Student: The target is a lipocalin-like protein from Enterovirga: MANHDLADHDLTGIWQGLYSYEGIGPHVGFTATLLETGGALYGMTHEREPWAGSSDLEASLSGLRSGQAVVFTKAYSVQDEAHPPIAYDGTVSADGTEIEGTWMLSTLHRETMSGRFLMSRPERRAVERERALAERR

The starting antibody Fv, numbered sequentially along each chain: VH: EVQLVESGGGLVQPGGSLRLSCAASGFTLKSYVIHWVRQSPGKGLEWVARINARKDDTRYADSVKGRFTISADTSKNTAYLQMNSLRAEDTAIYYCSRHGHVGFGGLAYWGQGTLVTVSS VL: DIQMTQSPILLSASVGDRVTITCRASQDVDSYLAWYQQRTNGSPRLLIYSAAILSSGVPSRFSGSRSGTDFTLTISSLQPEDIADYYCQQYGHEPLTFGAGTKVEIK

The two are predicted to dock like this:
Amino acid sequence: MANHDLADHDLTGIWQGLYSYEGIGPHVGFTATLLETGGALYGMTHEREPWAGSSDLEASLSGLRSGQAVVFTKAYSVQDEAHPPIAYDGTVSADGTEIEGTWMLSTLHRETMSGRFLMSRPERRAVERERALAERR
Amino acid sequence: EVQLVESGGGLVQPGGSLRLSCAASGFTLKSYVIHWVRQSPGKGLEWVARINARKDDTRYADSVKGRFTISADTSKNTAYLQMNSLRAEDTAIYYCSRHGHVGFGGLAYWGQGTLVTVSS
Amino acid sequence: DIQMTQSPILLSASVGDRVTITCRASQDVDSYLAWYQQRTNGSPRLLIYSAAILSSGVPSRFSGSRSGTDFTLTISSLQPEDIADYYCQQYGHEPLTFGAGTKVEIK
């Protein structure tokens, strides 16, 4: 009947991410901190901007989760024409350790750019067991 | 419709000064990193400087540090290269350029260049 | 500073030939590598960015590839309009650095 305790792993936490153009190009690393509450998804990311003199680029995440489906918008803290918002559309793995899917944006020059992303984290049960052991020390 | 137009080049004696301008249109200059790249006969292309006007952050090639200053006037959508203590080896065509795609692009937009000749 | 070693300096080929230009970075630049074309009296034109991605409007006969710190620009079938100088450029580290260039001509 219902599989609530296995189907809807809480996404709150720190995630390591990669994105790239679909089928080509390098992977760009980022970190994300997510907060999931009541089907809403919030967070922030950090990544390196190659053309800004190795400066960090920060963004907020805002979106929704329905079952294993997630959709969210990445909005850079720099809100200008060079940093448009990016739409992410992904699927959470059965064990809750991966989110995989596509991203898309539209440029000022009317090009649509898109690609794939993967976000991952350690298994939640293993992290909780390690934390419990550390607390007994 | 993105355009970059350099101006201010000319003939100057060694030790002299010159200010180059890079007038931008079709985009907001403050939103992008603007580069100066020069080209001399036989040497090919050499990066000179860049400015991130959003962060007020500049960087220079070692060959021009202390002599050249990059700046921007965002109200005029224009970048500048102030060149002091000019030397013969600074003789080149000077281009301004802007990167393309966020996170991935090379220098996708270039002006037509302005010639600087440093000669006695 | 990262040196970009480009070869050959001069390349003579016939129309229809497959042409290969190579560029080696002295340090890892990931895939932050661009290729430019410059025709006589013209400004540089971006052909390839991120080592392998064609810039908008660039003919599909142009391609780029990466193997570690070695990068390759390939023209699958040389055309008369491809007579130009070609430059590689890394943008993974500051200062940005260019290869010395390759002159391509029709023999």

All structures and binding effects here are computed predictions, not measurements.

What does heavy-chain T28Y + Y109H with light-chain S56K do?

Tutor: Predicted binding is weaker. Heavy-chain T28 hydrogen-bonds to target E81, while the other two positions only graze the target. Losing threonine's small hydroxyl group may matter, but the mutant cannot be placed reliably, so its contacts are unknown.

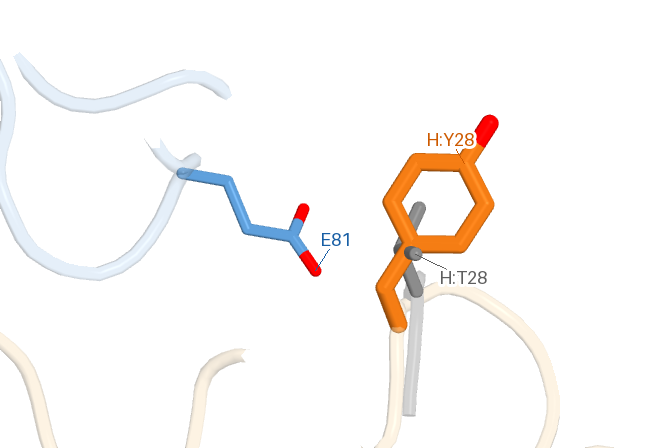
Heavy-chain T28Y beside target E81, with the old side chain gray, the new one orange and target residues blue. The close-ups each come from a single predicted structure, whose polar contacts are dashed; the description keeps to bonds found in a majority of the models.

Student: And heavy-chain Y32L + R98Y with light-chain S31V?

Tutor: Predicted affinity decreases sharply. In the template, still the starting design, heavy-chain Y32 rests against target E81 and A82, and light-chain S31 against target P26. Leucine may replace the flat ring poorly, though no dependable pose emerges to show it.

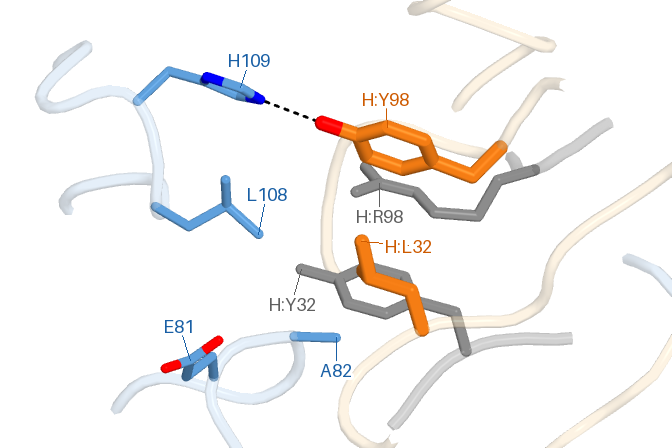
Heavy-chain Y32L + R98Y near target E81, A82 and H109.

Student: What about heavy-chain Y32F + K55D + F104L?

Tutor: Binding is predicted to be weaker, again with an uncertain pose. The mutant reverses a charge beside target S55 and removes the CDR-H3 ring lying against target Y19, Y21 and P26. These effects cannot be separated.

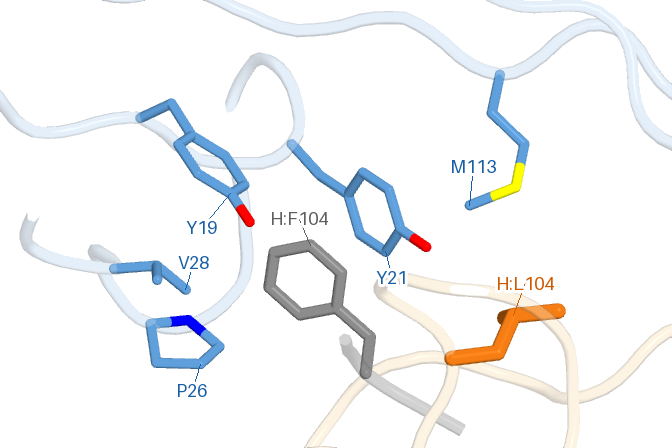
Heavy-chain F104L, laid onto the template's pose, near target Y19, Y21 and P26.

Student: Heavy-chain F27P + G105D with light-chain L96Q?

Tutor: Predicted affinity decreases steeply, and the placement is unreliable. Light-chain L96 contacts target W51 and heavy-chain G105 skirts it, so polar replacements may suit that large ring badly. Proline could also distort CDR-H1.

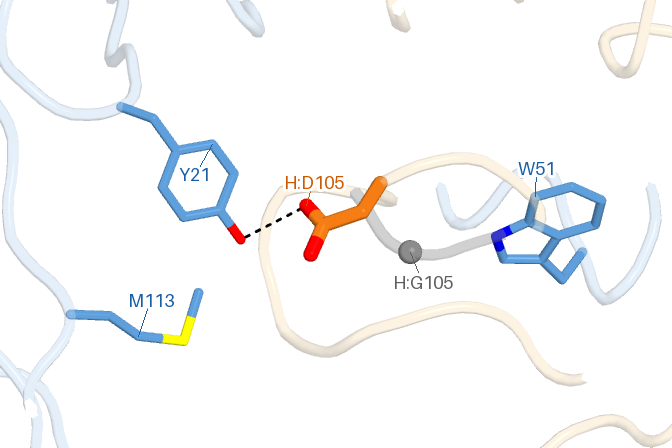
Heavy-chain G105D near target Y21, W51 and M113.

Student: How does heavy-chain N52R + G103K fare?

Tutor: Predicted binding is stronger, making this the template. Both old residues hardly reached the target. The arginine now forms a salt bridge with target E49 and a hydrogen bond to S55. The lysine lies against target Y19, Y21, I86, W103 and L105, hydrogen-bonds to Y19 and Y21, and pairs with E47, although the like-charged K74 is close. It seems to fill a largely hydrophobic pocket that glycine left empty. The pose also shifts.

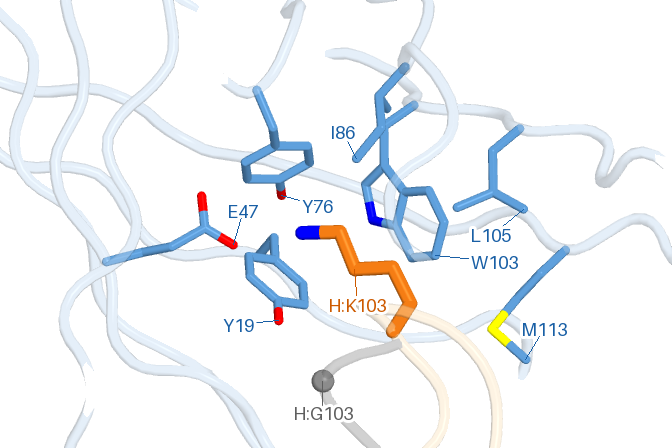
Heavy-chain G103K among target Y19, E47, I86, W103 and L105.

Student: Next, heavy-chain Y32F with light-chain I53V?

Tutor: Predicted affinity increases, and both carry forward. Phenylalanine gives up a hydrogen bond to target E81 but stays against E81 and A82. Valine keeps target Y21 and loses P26. The hydroxyl looks dispensable, but these contacts do not explain the gain.

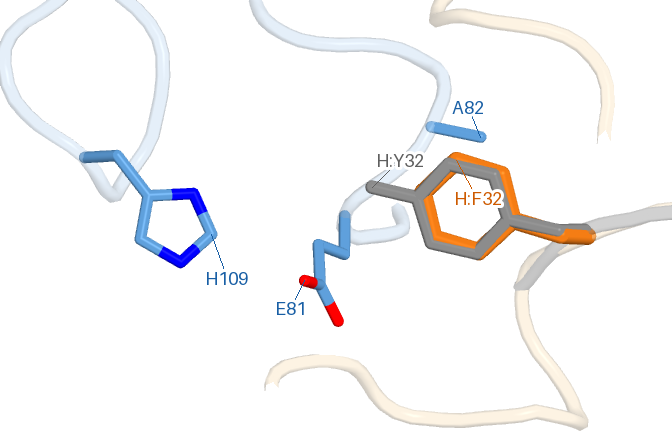
Heavy-chain Y32F beside target E81 and A82.

Student: Heavy-chain F104Y + G105H with light-chain Y49F?

Tutor: This becomes the template, with stronger predicted binding. Heavy-chain Y104 settles against target M113, which phenylalanine only brushed, and heavy-chain H105 reaches target P50, where glycine made no lasting contact. Light-chain F49 stays on target Y21. The added CDR-H3 packing plausibly helps.

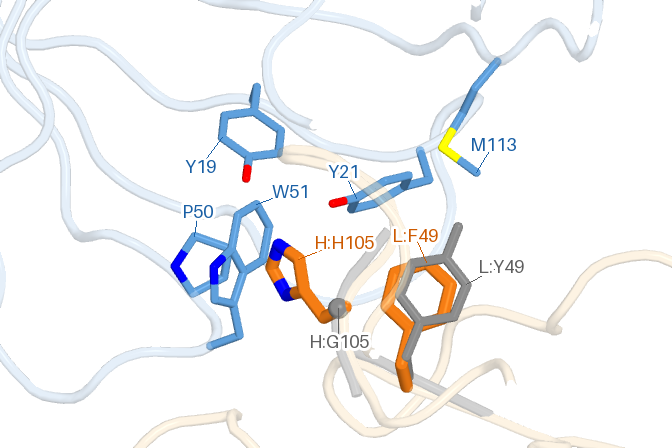
Light-chain Y49F and heavy-chain G105H near target Y21, P50 and M113.

Student: What happens with heavy-chain K103G and light-chain G92Y?

Tutor: Predicted binding is far weaker. Glycine makes a backbone hydrogen bond to target W51 but abandons Y19, I86, W103 and L105. The light-chain tyrosine loses the backbone hydrogen bond to target R48. Emptying the pocket is the likelier cost.

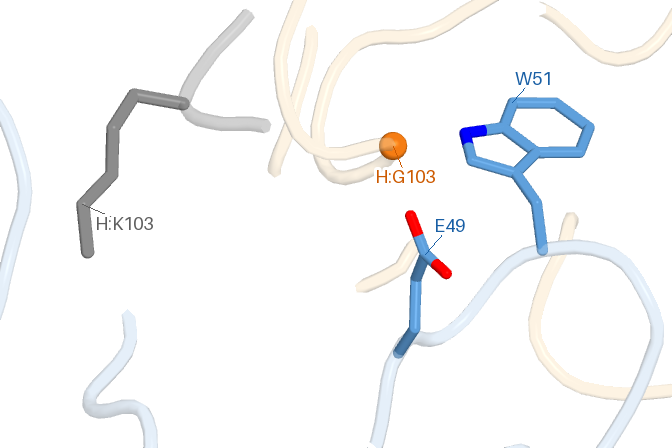
Heavy-chain K103G near target E49 and W51, with the old binder laid onto the new pose.

Student: And heavy-chain H99S + G100L?

Tutor: Affinity is predicted to decrease. Serine still touches target W51, and leucine merely grazes target E111 instead of W51. Serine may cover the tryptophan less well, or losing glycine may strain the loop; the contacts leave it open.

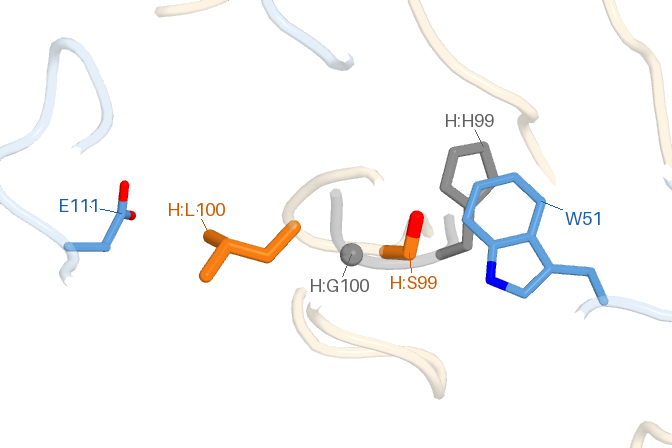
Heavy-chain H99S + G100L near target W51 and E111.

Student: Heavy-chain F32V + Y104H with light-chain Y91S?

Tutor: Predicted affinity decreases greatly. Histidine keeps target M113, but valine loses the packing on target E81 and A82, and serine loses the backbone hydrogen bond to target R48. The pose shifts, and CDR-H1's hydrogen bonds to target E81 and H109 disappear. Shrinking two rings probably removes support.

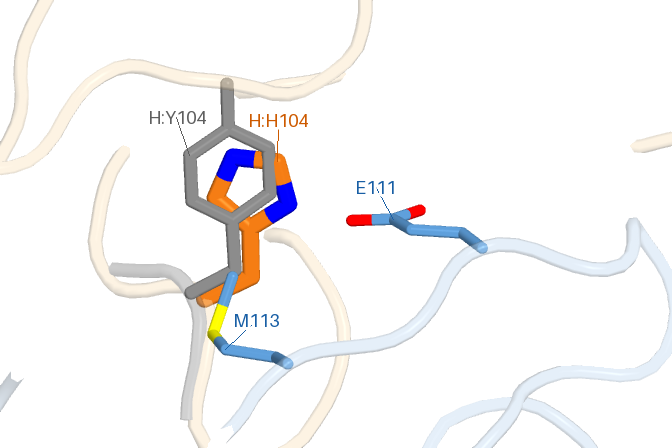
Heavy-chain Y104H near target E111 and M113.

Student: What of heavy-chain K103H with light-chain F49Y + G92R?

Tutor: Predicted binding is about the same, so the template stays. Histidine retains lysine's pocket packing and backbone hydrogen bond to target Y21, suggesting that filling the space matters more than charge. Tyrosine still meets Y21, while arginine adds contact with target R48 but brings like charges together.

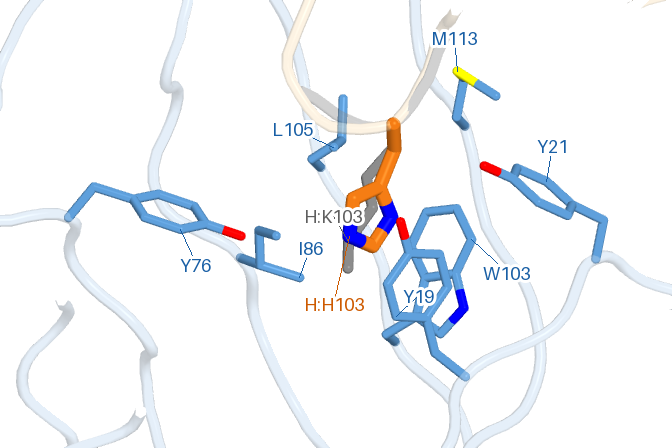
Heavy-chain K103H among target Y19, Y21, I86, W103 and L105.

Student: Heavy-chain F27M + F32L with light-chain V53D?

Tutor: Much weaker binding is predicted. Methionine gains contact with target E81, but leucine only skims it and loses A82. Aspartate remains against target Y21, putting a charge on an aromatic face. Either that or the missing ring at heavy-chain 32 could be responsible.

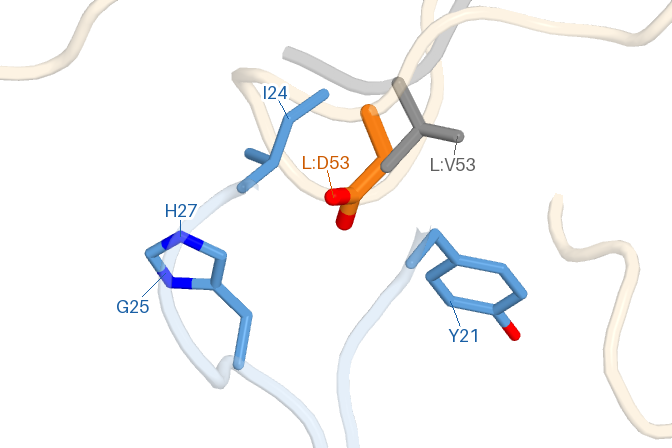
Light-chain V53D near target Y21, I24 and G25.

Student: How about heavy-chain R52N + K103F?

Tutor: Predicted affinity is essentially unchanged, and neither is kept. Asparagine drops the hydrogen bond to target S55. Phenylalanine packs against the same pocket residues as lysine, without a charge near target K74. Bulk again seems sufficient, though a gain there could mask a loss at heavy-chain 52.

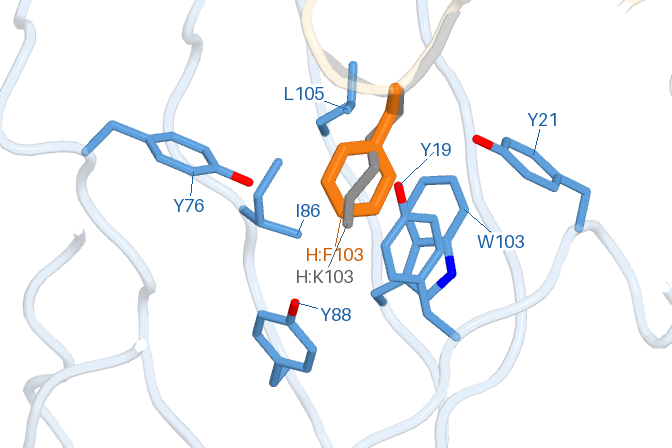
Heavy-chain K103F among target Y19, I86, W103 and L105.

Student: Heavy-chain H99Q with light-chain Y91M + G92Y?

Tutor: Predicted affinity increases, giving a new template. Glutamine keeps target W51. Both light-chain positions release their backbone hydrogen bonds to target R48; methionine instead lies on W51 and bonds backbone to backbone with target A52, which tyrosine just brushes. Heavy-chain R50 also gains W51, and heavy-chain R52 bonds to target G53's backbone. A closer fit around this loop may explain the improvement.

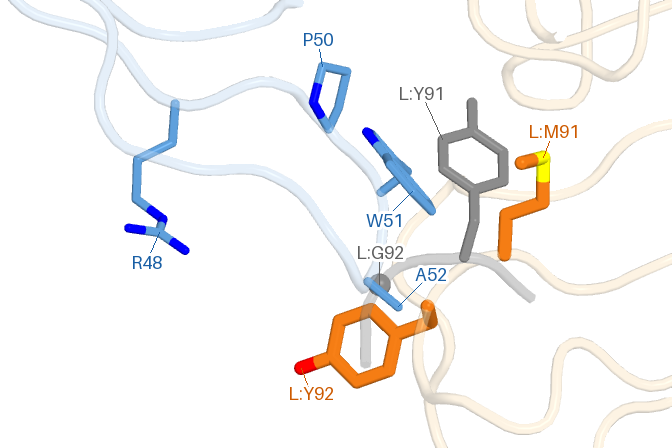
Light-chain Y91M + G92Y beside target R48, W51 and A52.

Student: And heavy-chain F27W + K55R with light-chain S50I?

Tutor: Predicted binding is weaker. Tryptophan remains peripheral, arginine preserves the hydrogen bond to target S55, and isoleucine adds target Y21 alongside P26. However, heavy-chain R50 and light-chain Y32 both lose target W51, which may outweigh the new contacts.

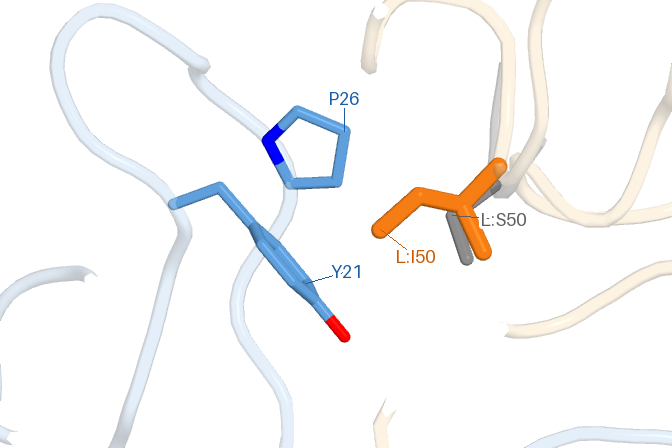
Light-chain S50I beside target Y21 and P26.

Student: Which design is best overall?

Tutor: The one carrying heavy-chain Y32F + N52R + H99Q + G103K + F104Y + G105H and light-chain Y49F + I53V + Y91M + G92Y. Its modelled interface is confident, and its predicted binding is far stronger than the starting design's.

Its sequence: VH: EVQLVESGGGLVQPGGSLRLSCAASGFTLKSFVIHWVRQSPGKGLEWVARIRARKDDTRYADSVKGRFTISADTSKNTAYLQMNSLRAEDTAIYYCSRQGHVKYHGLAYWGQGTLVTVSS VL: DIQMTQSPILLSASVGDRVTITCRASQDVDSYLAWYQQRTNGSPRLLIFSAAVLSSGVPSRFSGSRSGTDFTLTISSLQPEDIADYYCQQMYHEPLTFGAGTKVEIK

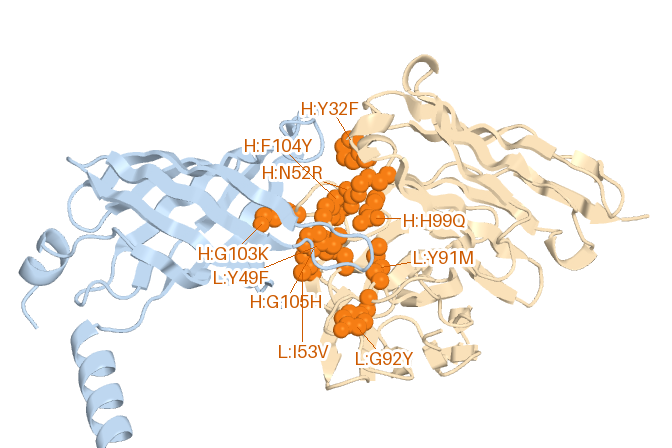
The final complex, with the target pale blue, the binder pale orange and side chains that differ from the start as orange spheres.

Student: What does this target want from a binder?

Tutor: The predictions favor a substantial side chain at heavy-chain 103, whether lysine, histidine or phenylalanine, against target Y19, I86, W103 and L105. They favor enclosing target W51 with heavy-chain V33, R50 and Q99 and light-chain Y32, M91 and L96, and covering target P50 and M113 with rings at heavy-chain 105 and 104.

Target E81 and A82 suit an aromatic ring at heavy-chain 32, with heavy-chain T28 supplying hydrogen bonds. Arginines at heavy-chain 52 and 54 complement target E49 and D80, though the first appears replaceable. Target Y21 suits a ring at light-chain 49 and a small hydrophobic residue at light-chain 53.

Since substitutions came in groups, the warnings are inferences: avoid glycine at heavy-chain 103, leucine or valine at heavy-chain 32, aspartate beside target Y21 or W51, and changes that uncover W51.